The site on this target, a VOC domain-containing protein, posed a mixed chemical problem. Aromatic side chains on its strands offered nonpolar surface, while the surrounding loops combined more hydrophobic groups with serines and acids. A binder had to cover the former without stranding charges that water would otherwise solvate. All structures and binding effects described here were computed, and would need confirming by experiment.

The target sequence: MIKGFGGIFWRTRNLEAIKKWYSDVLQVEIEDWNGTVIKPQAGNETIFSFFSENDSYFPTEQQVMLNFQVYNLDETIKHLEQIGVPLAKKKESSEFGQFIWIEDPEGRLIELWEK

The starting binder, a nanobody: QVQLQESGGGLVQAGGSLRLSCAASGSISSNNYMGWYRQAPGKEREFVAGITRGGRTFYADSVKGRFTISRDNAKNTVYLQMNSLKPEDTAVYYCAVIVNFHFPAPRKLTDEYVYWGQGTQVTVSS

Structure prediction before any mutation:
Amino acid sequence: MIKGFGGIFWRTRNLEAIKKWYSDVLQVEIEDWNGTVIKPQAGNETIFSFFSENDSYFPTEQQVMLNFQVYNLDETIKHLEQIGVPLAKKKESSEFGQFIWIEDPEGRLIELWEK
Amino acid sequence: QVQLQESGGGLVQAGGSLRLSCAASGSISSNNYMGWYRQAPGKEREFVAGITRGGRTFYADSVKGRFTISRDNAKNTVYLQMNSLKPEDTAVYYCAVIVNFHFPAPRKLTDEYVYWGQGTQVTVSS
């Protein structure tokens, strides 16, 4: 029935600021329709999962947390430093890979993951 | 509310084998992840192997090819088959279960959703 994810659509209070931030952070061109197409690459899986409303793995007032899989987390950290985006929490490592977190300009916690 | 009981540790000569078992009881959510950690004297507790309820397995690089993790979901029991043991495998081995598990979310070892057994000693003599 389901072929896969078709899109994620978010509301924003400041469209031009949010487009610039995500363009700089993700190193993608946000096109004139206010979006970009992210094509899955080899080894990329999209996780669809539900957390209990009281689980504080991410802020309980936040309904959705995006996780972007990156090629090289250390290079991503260097890039974020260069553009002035601080980490929201310390880097974590586990048997599932390496993780960092950042906050977008509207307070959304975003997870970055090297598998 | 979750109790873990390890067994199967002991003394073995280098090159030998041991099989560890860990039975979990209590309030265990269906979305759980079970695993083995170990701690040698003076060292931090380190990941050894883990397995999801669906059977997906993870191994530390130091044990790949030598150790095999498996589980019996009906008994809520996880097993660690340890072959080709080396003196550096000497440690207290701890069973752990993560309830409310969400792949790939990392949980800190002190997280409220992580439960630990009491440990079983494995000693590998040269």

Residues are numbered sequentially along each chain, without an antibody numbering scheme. In the starting model, binder CDR3 residues 101 to 106 lay against target strand residues F99, W101 and W113 and the neighbouring loops, while binder R107 and K108 paired with target D55 and E92. Binder Y33, F47 and F58 gathered around target E95 and F96. Each step was compared with the parent sequence, meaning the best design up to that point.

The first step was F101M/P104G/R107K, all in CDR3. All told, this variant was predicted to bind far more weakly. In the parent, F101 had touched target F96, P104 had rested on target I47, F99 and W113, and R107 had formed a salt bridge with target D55. The variant could not be placed reliably. Exchanging rigid proline for glycine may have loosened the loop, but no single edit could be blamed, and the parent stayed.

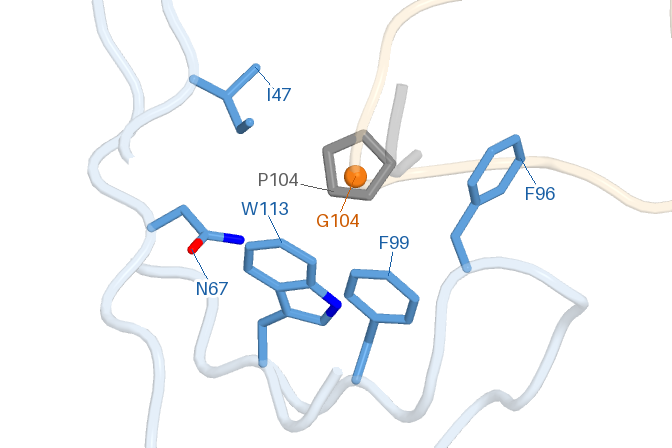
P104G near target I47, F96, F99 and W113, with the old side chain gray, the new one orange and target residues blue. Dashes in these pictures mark polar contacts in a single prediction; the text goes by what most predictions agree on, which may be fewer bonds.

For F103G, also in CDR3, the predicted binding outlook was strongly negative. The phenyl ring had lain against target I47, F96 and W113, and without it no trustworthy complex emerged. Glycine probably left that hydrophobic patch uncovered while making the loop more flexible. The edit was dropped.

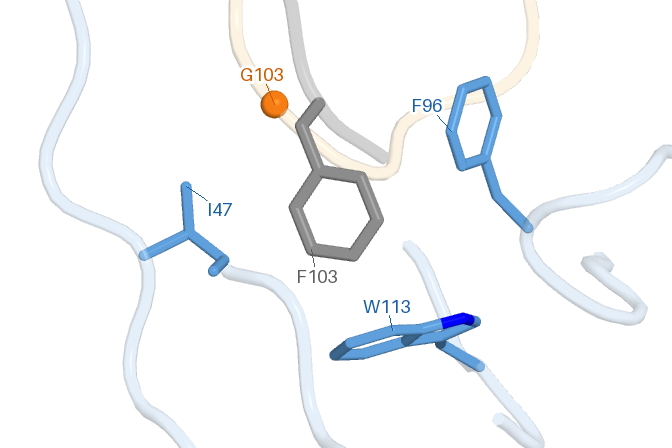
F103G with target I47, F96 and W113.

With A105P, affinity was expected to fall steeply. This CDR3 alanine had touched target Y57, whereas the variant had no dependable binding geometry. Proline removes a backbone NH and restricts torsion angles, so a run of prolines from 104 to 106 may have distorted the loop. Alanine was retained.

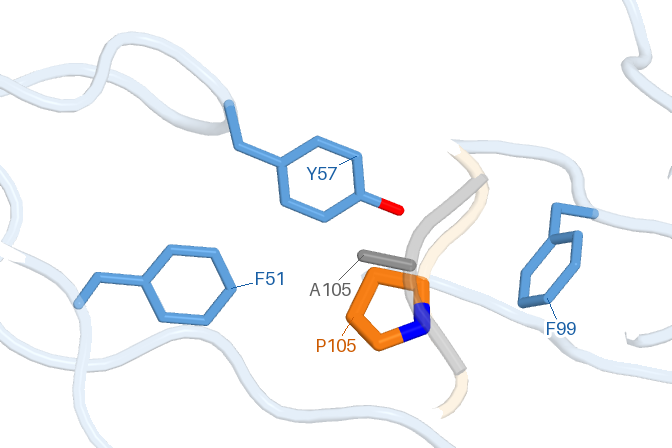
A105P beside target F51, Y57 and F99.

F103L gave a much worse predicted binder. Leucine still reached target F96 but lost I47 and W113, and a new hydrogen bond from binder Y37 to target E95 did not compensate. Hydrophobicity alone seemed insufficient here, perhaps because a branched side chain lacks a ring's reach and flat face. The parent was unchanged.

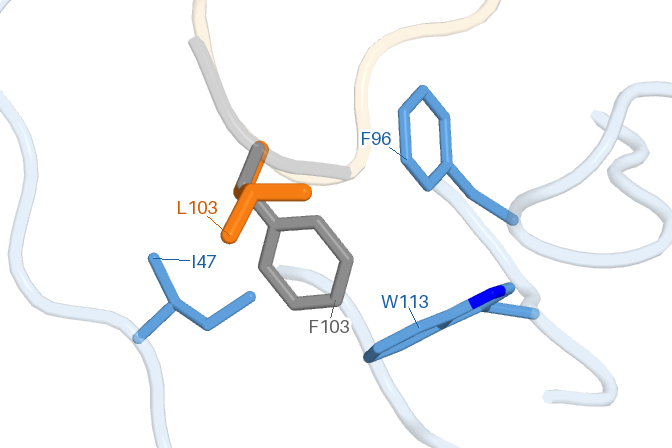
F103L with target I47, F96 and W113.

Next came Y33R/F103Y/Y113D, spanning CDR1 and CDR3. Taken together, these edits were predicted to strengthen binding. Binder Y33 had hydrogen-bonded to target E95 and leaned on E95 and F96; arginine replaced this with a salt bridge to E95. Y103 kept the ring contacts with target I47, F96 and W113 and added a hydrogen bond to E45. Binder D113 gave up the tyrosine's contact with target D55.

Elsewhere, binder P104 gained target F96 and P106 gained E92, while H102 lost its hydrogen bond to target S49. The new pairings with glutamates were plausible sources of the gain, although none was tested alone. This variant became the parent sequence.

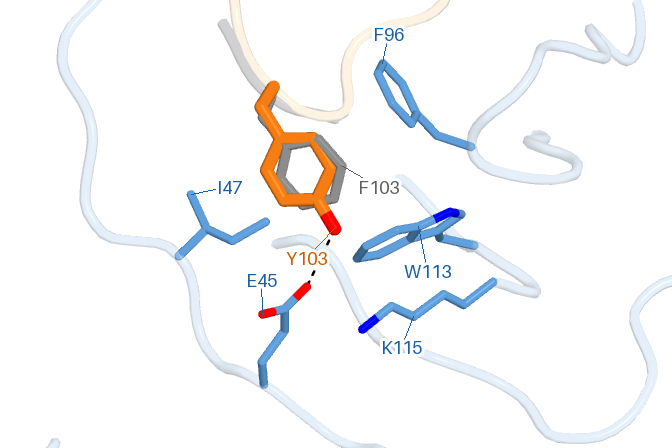
F103Y among target E45, I47, F96, W113 and K115.

For F58I, in CDR2, the computed outlook was neutral. Isoleucine touched target F96 just as phenylalanine had, suggesting that this contact needed nonpolar surface more than an aromatic ring. The parent kept F58.

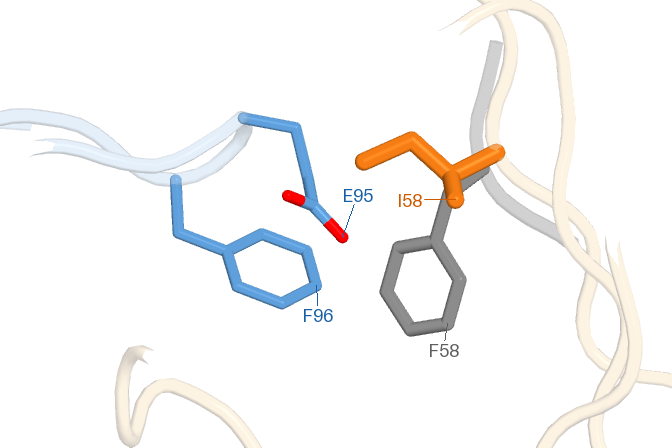
F58I next to target E95 and F96.

In the case of P104V, predicted affinity dropped sharply. The CDR3 proline had nestled among target I47, F96, F99 and W113, and the valine variant yielded no credible complex. Since valine is similarly sized and nonpolar, proline's ring shape or backbone constraint probably mattered, consistent with the earlier variant containing glycine here. Proline stayed.

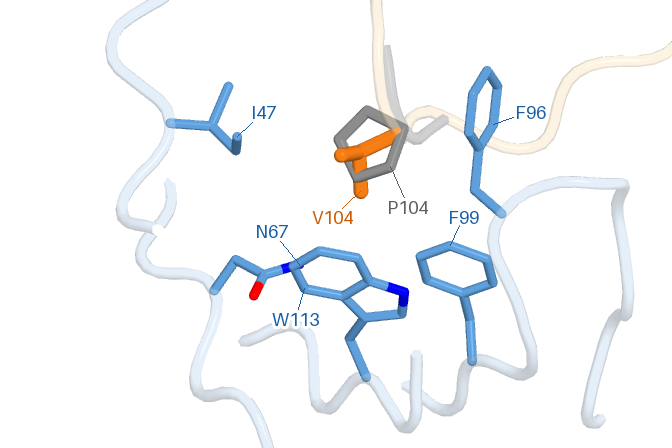
P104V with target I47, F96, F99 and W113.

Y103T was modelled as a far poorer binder and was set aside. Tyrosine had bonded to target E45 while covering I47, F96 and W113; with threonine, the binding mode became uncertain. Threonine also has a hydroxyl, but presumably held it too near the backbone to reach E45, with little surface to cover the patch.

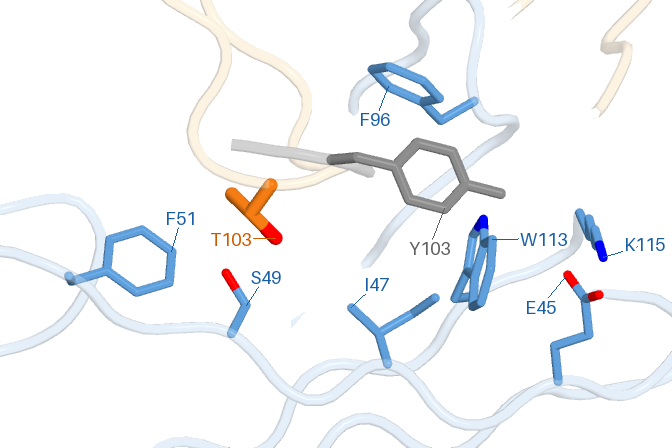
Y103T with target E45, I47, F96 and W113.

The following step combined F101I/Y103K/A105N in CDR3. Overall, the variant was expected to bind much more weakly. The original side chains had engaged target F96, the patch beside E45, and Y57, respectively, but no reliable arrangement was found for their replacements. Putting charged lysine on a hydrophobic surface was a likely cost, though the other edits could have contributed. None was carried forward.

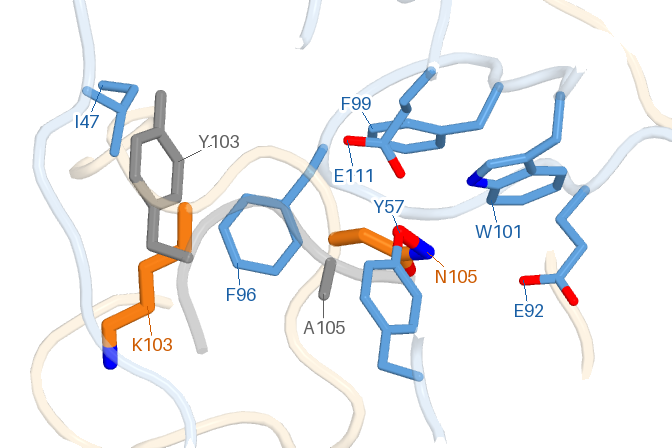
Y103K and A105N near target I47, Y57, F96, F99 and W101.

For P106V, the binding forecast was essentially unchanged. This CDR3 proline had touched target Y57, E92, F99 and W101. Valine, which has the backbone NH that proline lacks, formed a backbone hydrogen bond to Y57 and packed against S94 and F99, while binder A105 picked up target F51. These gains apparently balanced the lost packing, and the parent stood.

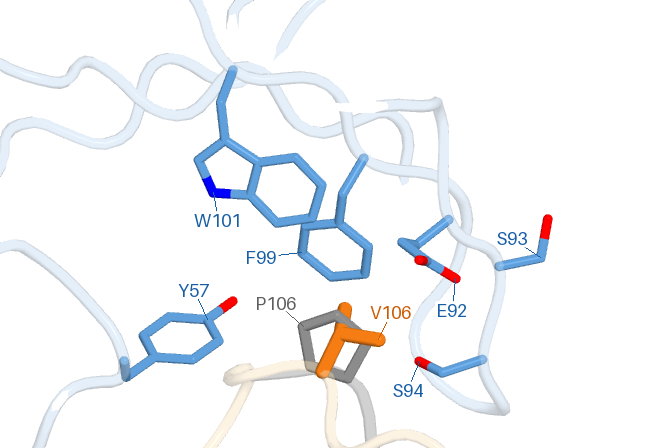
P106V with target Y57, E92, S94, F99 and W101.

With P106F, affinity was predicted to rise. Phenylalanine made the same backbone hydrogen bond to target Y57, preserved proline's contacts with E92, F99 and W101, and extended to S93 and S94. Because valine had made that bond without a net gain, the broad ring was the likelier source of the benefit. This became the new parent sequence.

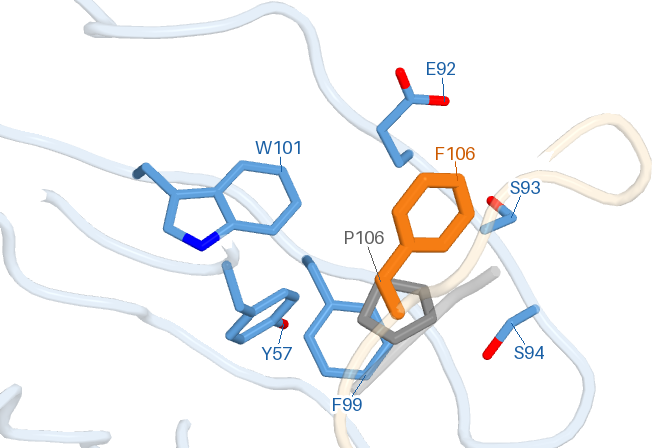
P106F with target Y57, E92, S93, S94, F99 and W101.

Y103W produced a much weaker binder by prediction. In place of tyrosine's bond to target E45 and its fit against I47, F96 and W113, there was no convincing docked structure. The indole was perhaps too wide, and it lacked the hydroxyl. Alongside the smaller replacements, this pointed to a space suited to a six-membered ring. Tyrosine remained.

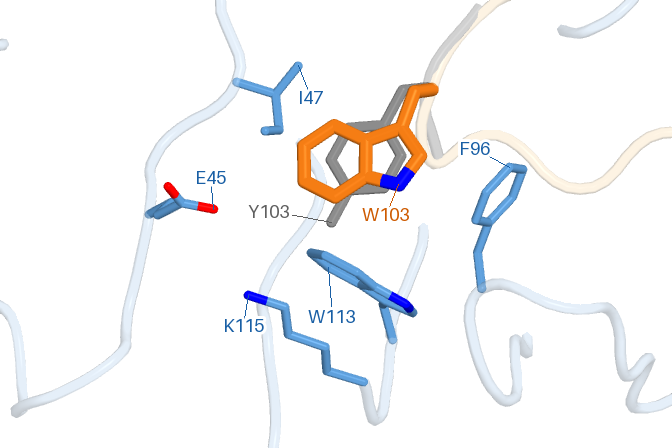
Y103W among target E45, I47, F96, W113 and K115.

On balance, the R33K variant was computed to bind about as well as its parent. Lysine in CDR1 preserved the salt bridge with target E95, so either positive group appeared adequate. Arginine was kept.

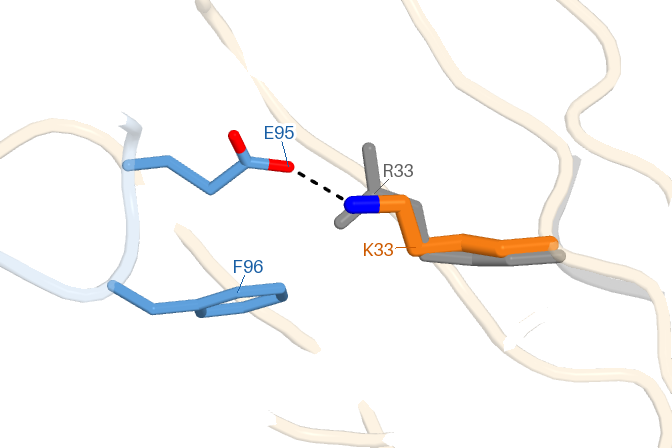
R33K beside target E95 and F96.

For I98D, near the start of CDR3, the predicted outlook was positive. Neither isoleucine nor aspartate made a persistent contact with the target, but binder N100 gained a hydrogen bond to target D55. The edit may have shifted the loop, although the contacts did not show how. It was adopted into the parent sequence.

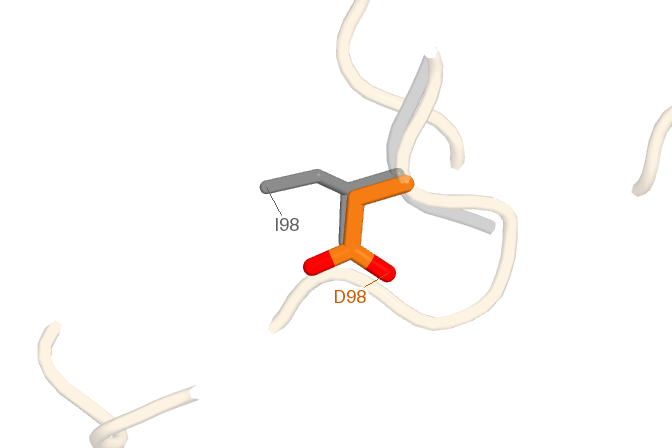
I98D, with no target residue close enough to be drawn.

Given F106I, affinity was expected to decrease. Isoleucine retained the backbone hydrogen bond to target Y57 and the contacts with E92, S93, S94, F99 and W101, and even packed on Y57. The list of partners therefore did not explain the loss; a flat ring may simply have fitted them more closely. Phenylalanine stayed.

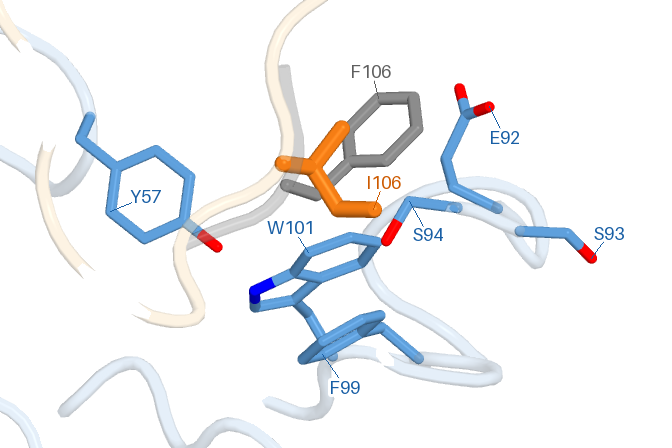
F106I with target Y57, E92, S93, S94, F99 and W101.

R33L/H102Y/F106P, across CDR1 and CDR3, made a far worse predicted binder. Leucine lost the salt bridge to target E95. Tyrosine at 102 kept target F51 and reached D55, but gave up histidine's hydrogen bond to the target F50 backbone. Proline at 106 forfeited the Y57 hydrogen bond and the S93 and S94 contacts, although binder P104 regained target F99. The return to proline reversed an earlier gain and probably contributed, but the shares could not be separated. The parent was retained.

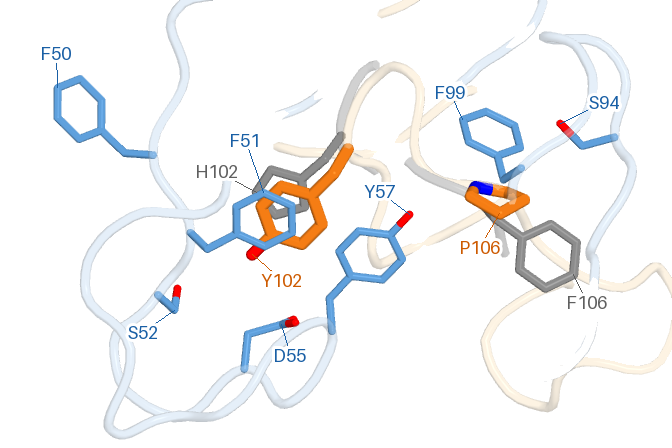
F106P and H102Y near target F50, F51, D55, Y57, S94 and F99.

The best design overall carried Y33R/I98D/F103Y/P106F/Y113D. It had a confidently modelled interface and was predicted to bind far better than the starting nanobody.

Its sequence: QVQLQESGGGLVQAGGSLRLSCAASGSISSNNRMGWYRQAPGKEREFVAGITRGGRTFYADSVKGRFTISRDNAKNTVYLQMNSLKPEDTAVYYCAVDVNFHYPAFRKLTDEDVYWGQGTQVTVSS

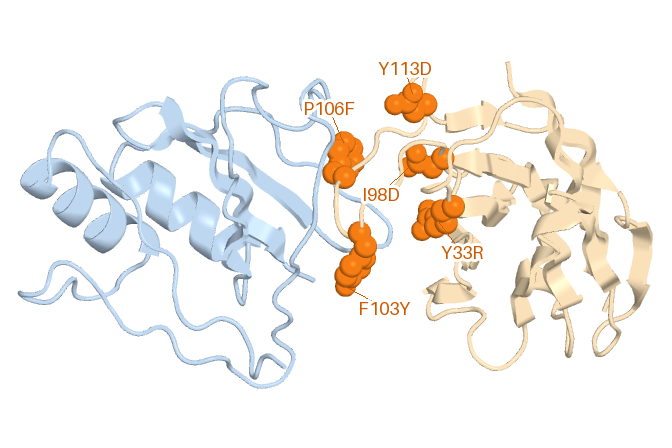
The final complex, with the target pale blue, the binder pale orange and side chains that differ from the start as orange spheres.

For this target, the predictions favored a precisely shaped CDR3 core. Binder position 103 called for a six-membered aromatic ring over target I47 and F96, with tyrosine also reaching E45. Proline at 104 and alanine at 105 were worth preserving, and 106 did best with phenylalanine, spanning target E92 to S94, F99 and W101 while its backbone bonded to Y57.

Around that core, the favored designs had arginine or lysine at binder 33 facing target E95, a nonpolar side chain at 58 against target F96, and aspartate at 98, which seemed to act indirectly. Binder F101 and H102 remained in place but were never changed alone. The predictions argued against small, aliphatic or oversized residues at 103, replacing proline at 104, introducing it at 105, and giving up the ring at 106.